# Mutating a nanobody against a Fis family transcriptional regulator

The target is a Fis family transcriptional regulator from Burkholderiaceae, possibly a single domain of it: MLLPLPAAAVRNRSLKFHACLETVRRGFGQPQHLVELASLMYITWFLQRAGYGDLPLAQFHEAEQYMELANRRGAEKGTWLLDNEGYPSFECLLTLHDQQLSAAPAHAIVSAEDELMRFIDGDSPSPLPAMPA

The starting binder is a 123-residue nanobody: QVQLVESGGGLVQAGGSLRLSCAASGRSFFLNVMAWFRQAPGKEREFVAAVDLDGDTEYADSVKGRFTISRDNAKNTVFLQMNSLKPEDTAVYYCAAQVFDGDWSDPESYHYWGQGTQVTVSS

Here is the predicted structure of the unmutated complex.
Amino acid sequence: MLLPLPAAAVRNRSLKFHACLETVRRGFGQPQHLVELASLMYITWFLQRAGYGDLPLAQFHEAEQYMELANRRGAEKGTWLLDNEGYPSFECLLTLHDQQLSAAPAHAIVSAEDELMRFIDGDSPSPLPAMPA
Amino acid sequence: QVQLVESGGGLVQAGGSLRLSCAASGRSFFLNVMAWFRQAPGKEREFVAAVDLDGDTEYADSVKGRFTISRDNAKNTVFLQMNSLKPEDTAVYYCAAQVFDGDWSDPESYHYWGQGTQVTVSS
């Protein structure tokens, strides 16, 4: 399909992810919220590689680092939250993702989801390219 | 890569109980819906029960009131408590998982599958 998602579908997905981040910020985070945010982070990267967006690579690596720390904290202490600096980091990703949902054709979104599946099935520690030296 | 490993199957008398477990390993953090399917000899694989990360559940009509699905999100482990077992519950039980939320009762919506565990109900 070459058309973008319908506006209602875009709004529903956007609200879901923004509500997810706010739930974590307010101290009600659970493992499922971090799962959703991690999936969002990598789908956003795949869509940017497909030509949708222009966020510096370093910002994706920063978000990944905050997510890794949050998951470690959750596994060790049972508290599912980001470091304070992680919230503006993920707000940037959410803003970019909202633009991607409005601009990208539906098949590009499906392709980005397929790329997440390939990462999950593979051995690479991250789908992000290494930072330049 | 994600691996699902079932355990807890076996032989039990009609009216008895079994508890199945399915442990997810690898990059199992990304799993959303986890479910049980079963397949009896000569039959198609059929939906039994599913649970998502929020704890919402769905059951096949044939098992409602007898089976209970539950989940430990921290361990990415799903359980199926099977009570009041009948000979027609005899099957290989498969654990399955979705990354993206789809039709919970459709096996084609599931991305990962375990090897299965045999449940045999005698009587």

The site spans target helix residues around Gln32 to Ile43 and Glu113 to Asp121, plus the loop from Gly122 to Pro125. The nanobody faces it with its three binding loops, CDR1, CDR2 and CDR3. Numbering runs sequentially along each chain, without an antibody numbering scheme.

All structures and binding effects here are computed, and none has been tested experimentally. Each candidate mutates the baseline, the best nanobody so far, and is compared with it.

## Phe100 to Tyr

Is the Phe100 to Tyr candidate predicted to retain, exceed or fall short of the baseline's binding?

Result: It falls short. Phe100, in CDR3, packs against target Ile43, Glu113, Leu116 and Met117. Tyrosine adds only a hydroxyl, yet the candidate has no reliable modeled pose. This largely nonpolar patch may have little room or no partner for a polar group.

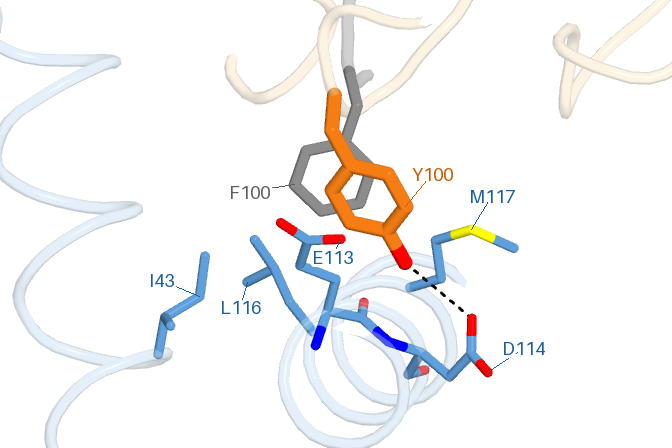
Phe100 to Tyr near target Ile43, Glu113, Leu116 and Met117, with the old side chain gray, the new one orange and target residues blue. These views use one predicted model apiece and draw its polar contacts as dashes; the text goes by what most predictions agree on, which may be fewer bonds.

## Leu53 to Gln and His111 to Asp

Suppose Leu53 becomes Gln and His111 becomes Asp. Would that be an upgrade for predicted binding?

Result: No, a downgrade. Leu53 in CDR2 rests on target Gln32 and Val35, and His111 in CDR3 on target Met117. The candidate cannot be placed with confidence. A longer polar chain beside valine or a charge beside methionine could be responsible, but the two are not separated.

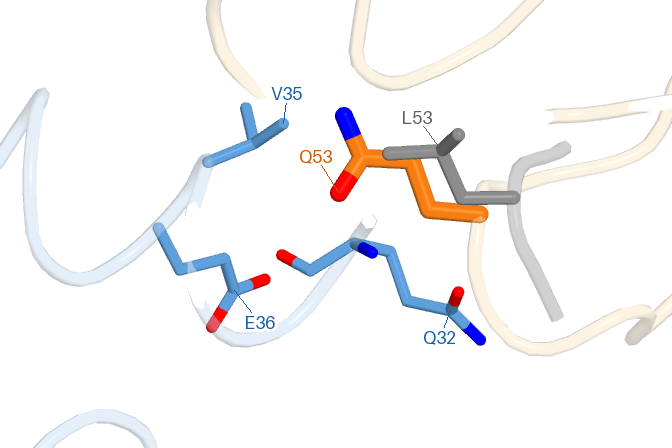
Leu53 to Gln near target Gln32, Val35 and Glu36.

## Phe29 to Tyr and Leu53 to Arg

For predicted binding, is Phe29 to Tyr with Leu53 to Arg an upgrade or a downgrade?

Result: A downgrade. Phe29 in CDR1 lies against target Leu34, Val35, Ala38 and Asn71, and Leu53 shares Val35. Both replacements are larger and more polar, which may crowd this helix face. With no dependable pose, that remains a guess.

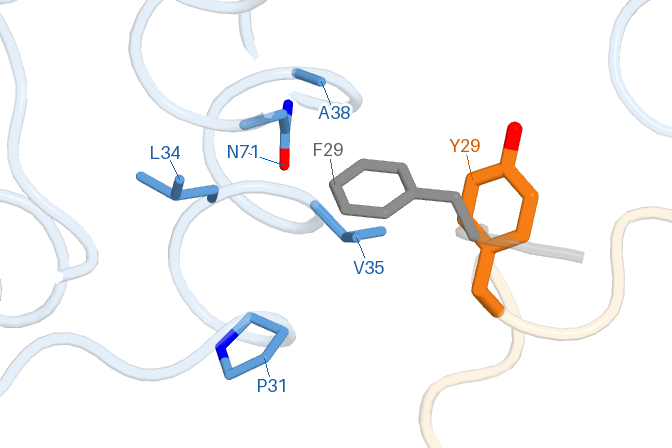
Phe29 to Tyr near target Leu34, Val35, Ala38 and Asn71.

## Phe100 to Lys

With Phe100 changed to Lys, is the nanobody expected to hold onto the target as well as before?

Result: No, it holds on far less well, and its position becomes uncertain. Lysine might in principle pair with target Glu113, but it gives up the ring that covers Ile43, Leu116 and Met117. Together with the tyrosine result, this suggests a patch that prefers a fully nonpolar side chain.

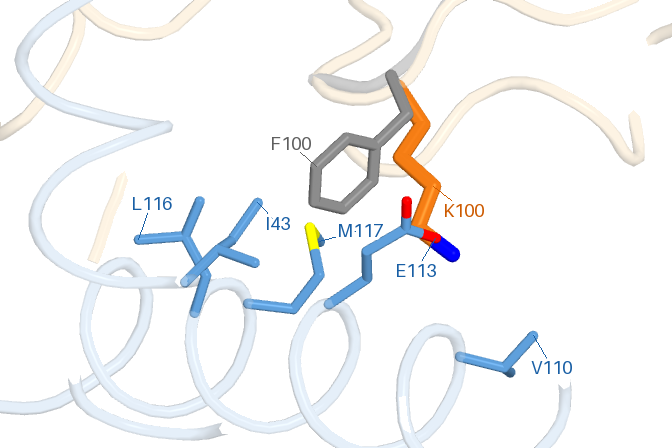
Phe100 to Lys, overlaid on the earlier pose, near target Ile43, Glu113, Leu116 and Met117.

## Phe29 to Trp and Asp54 to Glu

Is the computed effect of Phe29 to Trp with Asp54 to Glu on affinity positive, negative or null?

Result: Negative. Tryptophan puts a bigger ring where Phe29 meets target Leu34, Val35 and Ala38, while glutamate lengthens a CDR2 residue that only grazes target Gln32. No trustworthy pose emerges. Excess bulk at 29 would fit both this and the tyrosine candidate, although each carries a second mutation.

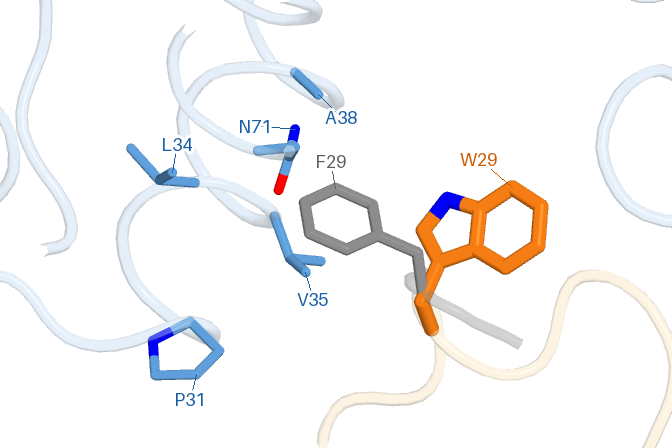
Phe29 to Trp near target Leu34, Val35, Ala38 and Asn71.

## Phe29 to Leu and Leu53 to Thr

Statement: Phe29 to Leu with Leu53 to Thr would impair modeled recognition of the target. True?

Result: Not true; recognition is predicted to improve, and both mutations enter the baseline. Leu29 touches target Pro31 and Val35, giving up Leu34, Ala38 and Asn71. Thr53 makes no consistent contact here.

The rest of the interface shifts too. Binder Phe30 trades target Ala38 and Tyr42 for Val35, and binder Arg27 loses its hydrogen bond to the target's Asp123 backbone. Binder Asn73 meets target Gln32, and binder Asp101 gains a salt bridge with target Lys16. The smaller side chains may let the nanobody settle differently, but neither can be credited alone.

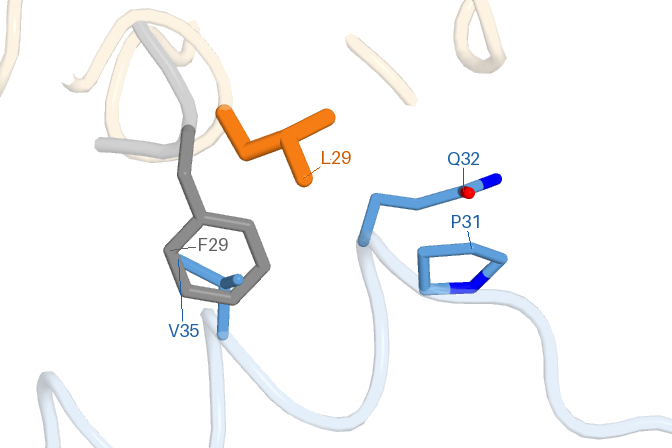
Phe29 to Leu near target Pro31, Gln32 and Val35, with the old binder overlaid on the new pose.

## Tyr112 to Ser

Is the Tyr112 to Ser candidate predicted to retain, exceed or fall short of the baseline's binding?

Result: It falls far short. Tyr112 in CDR3 both packs against target Asp121 and hydrogen-bonds to it. The serine candidate has no convincing pose. Serine keeps a hydroxyl, but it probably cannot reach as far, and it lacks the ring's packing surface.

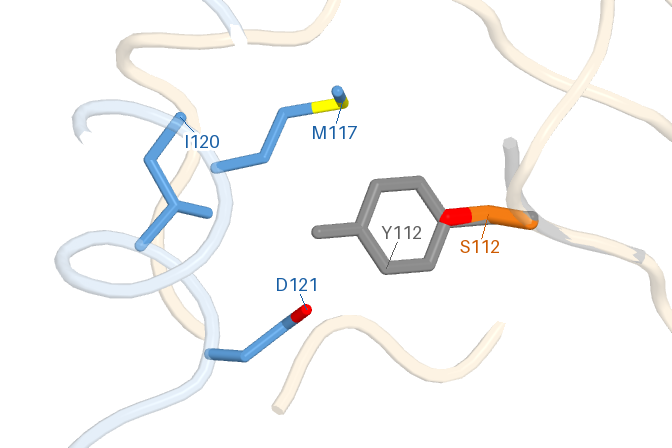
Tyr112 to Ser, overlaid on the earlier pose, near target Met117, Ile120 and Asp121.

## Phe30 to Arg and Tyr112 to Phe

Suppose Phe30 becomes Arg and Tyr112 becomes Phe. Would that be an upgrade for predicted binding?

Result: No, a large downgrade. Phe30 in CDR1 spans two target helices, touching Val35 and Ser39 on one and Phe119 and Ile120 on the other. Arginine brings charge to this mostly hydrophobic spot, while Phe112 lacks the hydroxyl for bonding to target Asp121. Either change could explain why the pose becomes unreliable.

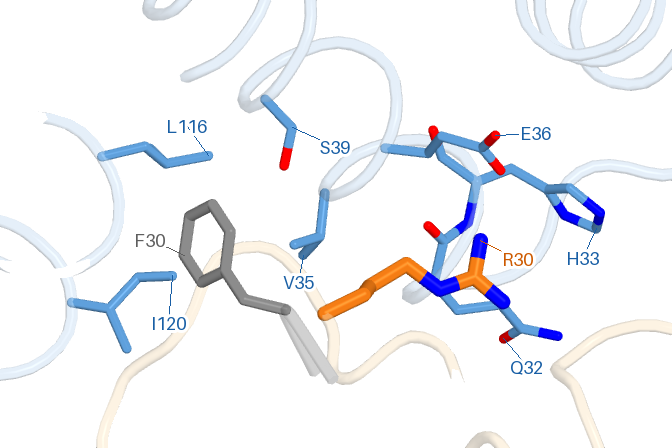
Phe30 to Arg, overlaid on the earlier pose, near target Val35, Ser39, Leu116 and Ile120.

## Asn32 to Arg

For predicted binding, is Asn32 to Arg an upgrade or a downgrade?

Result: A downgrade. The binder's Asn32, in CDR1, just brushes target Lys16. Arginine forms a salt bridge with target Glu36 but also brings its positive charge close to Lys16. The repulsion appears to outweigh the new pairing, so a salt bridge has to be judged together with its neighbors.

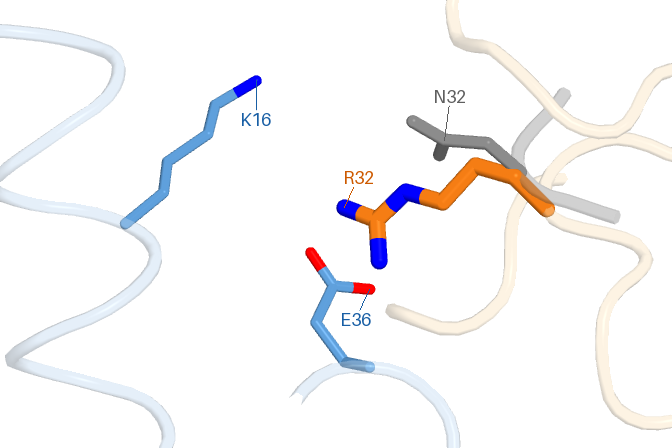
Asn32 to Arg near target Lys16 and Glu36.

## Leu29 to Gln

With Leu29 changed to Gln, is the nanobody expected to hold onto the target as well as before?

Result: Yes, and even better, so Gln29 joins the baseline. It keeps leucine's contact with target Val35 but not with Pro31. Binder Phe30 also loses target Ser39, and binder Asn73 loses target Gln32. These losses do not explain the gain. Position 29 may now be exposed enough to suit a polar side chain.

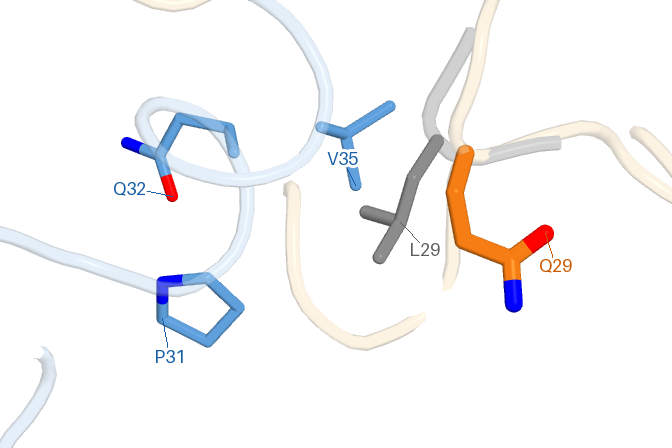
Leu29 to Gln near target Pro31, Gln32 and Val35.

## Arg27 to Tyr and Asp52 to Tyr

Is the computed effect of Arg27 to Tyr with Asp52 to Tyr on affinity positive, negative or null?

Result: Strongly negative. Arg27 in CDR1 hydrogen-bonds to the target backbone at Phe119, Gly122 and Ser124, and packs on Phe119 and Ile120. Asp52 in CDR2 has only a glancing contact with target Lys16. The candidate cannot be positioned reliably. Tyrosine is unlikely to replace arginine's several hydrogen-bond donors, though added bulk and lost charge at 52 may also matter.

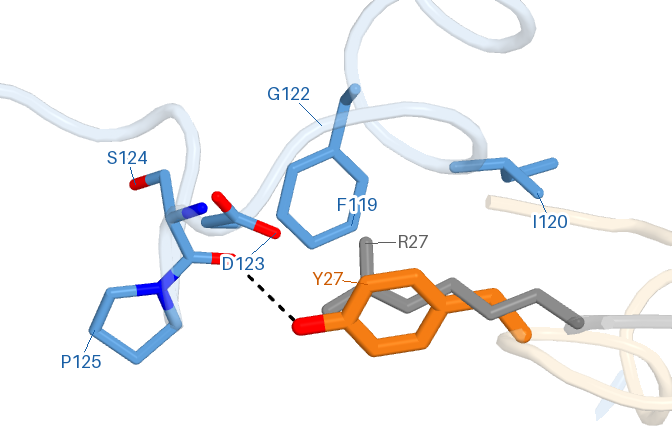
Arg27 to Tyr near target Phe119, Ile120, Gly122 and Ser124.

## Ser28 to Ala and His111 to Asn

Statement: Ser28 to Ala with His111 to Asn would impair modeled recognition of the target. True?

Result: Not true; recognition is predicted to improve, and both mutations are carried forward. Position 28 in CDR1 has no lasting target contact either way, and Asn111 rests on target Met117 as histidine did. The contacts reveal neither the reason nor which mutation helps. Neutral asparagine may suit Met117 better than the earlier aspartate, but neither is tried alone.

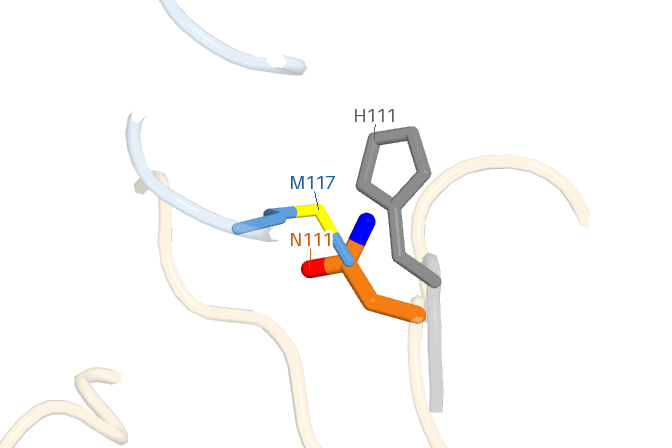
His111 to Asn beside target Met117.

## Gly102 to Pro and Ser105 to Thr

Is Gly102 to Pro with Ser105 to Thr predicted to retain, exceed or fall short of the baseline's binding?

Result: It retains it, and the baseline stays unchanged. Neither CDR3 position steadily touches the target, before or after. Binder Gln1 loses a backbone hydrogen bond with target Asp121, and binder Asp101 loses its packing on target Lys16, at no evident cost.

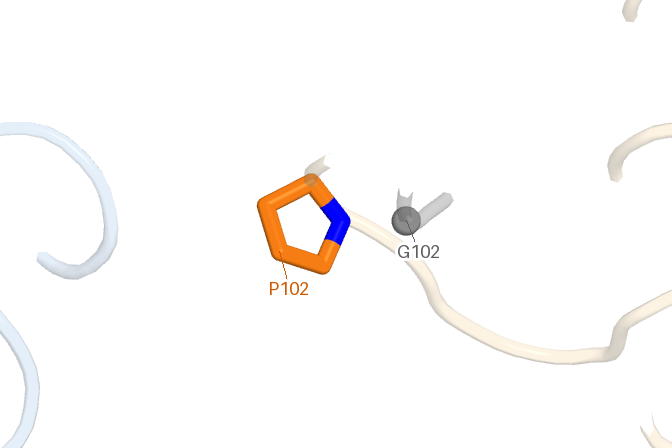
Gly102 to Pro, with no target residue close enough to draw.

## Gly102 to Pro and Glu108 to Ser

Suppose Gly102 becomes Pro and Glu108 becomes Ser. Would that be an upgrade for predicted binding?

Result: No, more of a wash, and neither is kept. Proline restricts the backbone and serine removes a negative charge, but both CDR3 positions remain without stable target contacts.

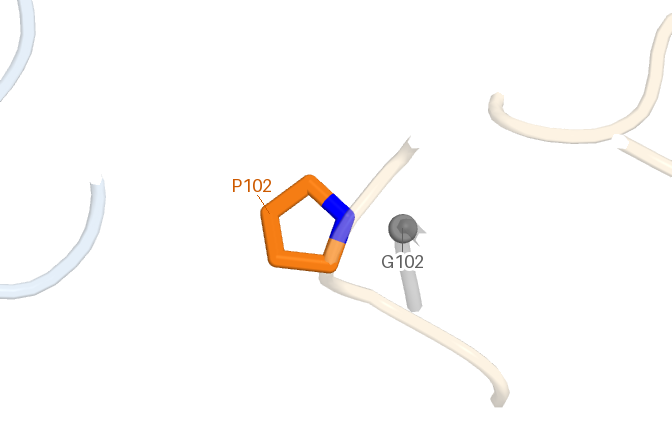
Gly102 to Pro, shown without target residues because none is nearby.

## Glu108 to Ser

For predicted binding, is Glu108 to Ser alone an upgrade or a downgrade?

Result: Neither; a sideways move that leaves the baseline in place. Neither side chain engages the target consistently, so the charge here seems to matter little.

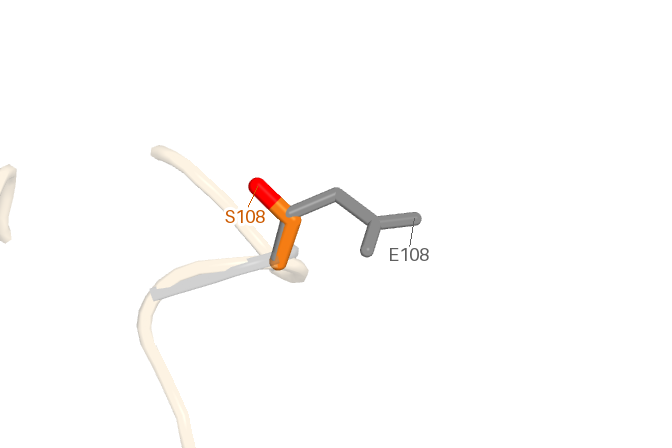
Glu108 to Ser, with no target residue within drawing range.

## Arg27 to Val and Phe30 to Gln

With Arg27 changed to Val and Phe30 to Gln, is the nanobody expected to hold on as well as before?

Result: No, it holds on far less well, with no credible pose. Valine cannot make Arg27's side-chain hydrogen bonds to the target backbone, and glutamine removes the ring lying on target Val35, Phe119 and Ile120. Both original residues touch Phe119 and Ile120, so the pair probably strips that patch, though their separate shares are unknown.

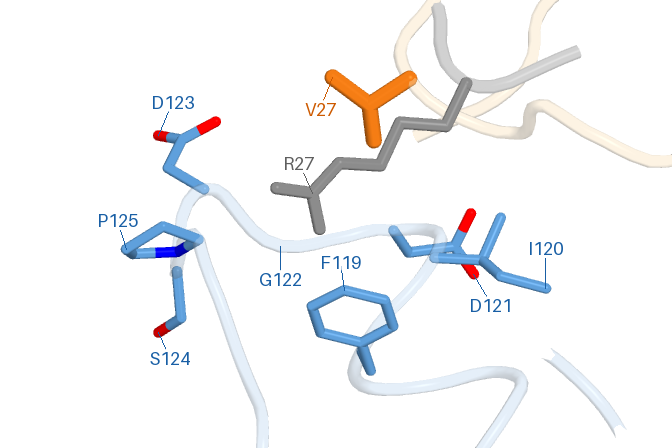
Arg27 to Val, overlaid on the earlier pose, near target Phe119, Ile120, Gly122 and Ser124.

## Gly102 to Pro

Is the computed effect of Gly102 to Pro alone on affinity positive, negative or null?

Result: Null, and it is not adopted. Position 102 still makes no steady contact, while binder Gln1 and Asp101 lose their packing on target Asp121 and Lys16, respectively. The loop seems to tolerate proline without profiting from it.

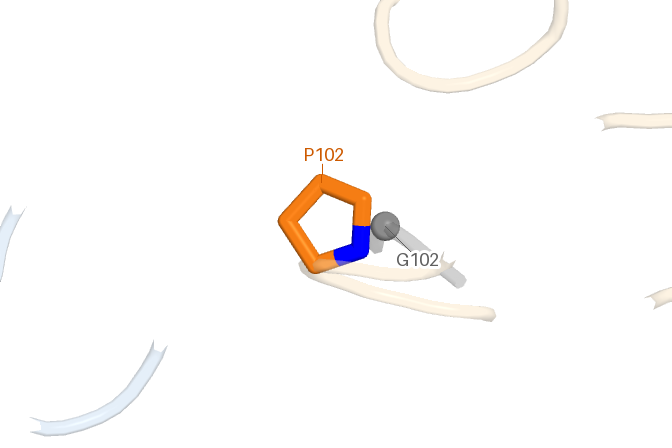
Gly102 to Pro, with no target residue near enough to show.

## The resulting nanobody

The best design overall carries Ser28 to Ala, Phe29 to Gln, Leu53 to Thr and His111 to Asn: QVQLVESGGGLVQAGGSLRLSCAASGRAQFLNVMAWFRQAPGKEREFVAAVDTDGDTEYADSVKGRFTISRDNAKNTVFLQMNSLKPEDTAVYYCAAQVFDGDWSDPESYNYWGQGTQVTVSS

It is predicted to bind far better than the starting nanobody, and its modeled interface is moderately confident. In this model, the backbone of Thr53 hydrogen-bonds to target Gln32.

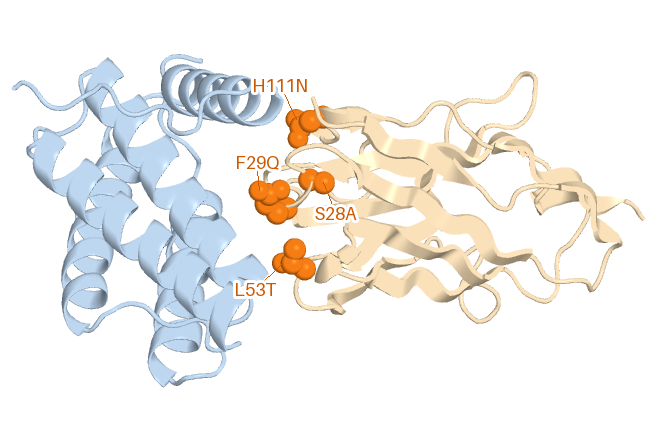
The whole final complex, with the target pale blue, the binder pale orange and the side chains that differ from the start as orange spheres.

## What does this target want from a binder?

The predictions favor phenylalanine at binder position 100, against target Ile43, Leu116 and Met117, and tyrosine at 112, reaching target Asp121. Single mutations support both. They also favor arginine at 27 for the backbone of the target loop, and phenylalanine at 30 across target Val35, Phe119 and Ile120, although these are changed only in pairs. Binder Val99 adds packing on target Met117 and Ile120, and binder Asp101 pairs with target Lys16, but neither is varied.

Around this core, the predictions favor modest, neutral side chains: glutamine at 29 and, less separably, alanine at 28, threonine at 53 and asparagine at 111. The changes tried at 102, 105 and 108 make little difference.

The models argue against polar or charged groups at 100, a short side chain at 112 and positive charge near target Lys16. More tentatively, they disfavor large rings at 29, long side chains at 53 and negative charge at 111.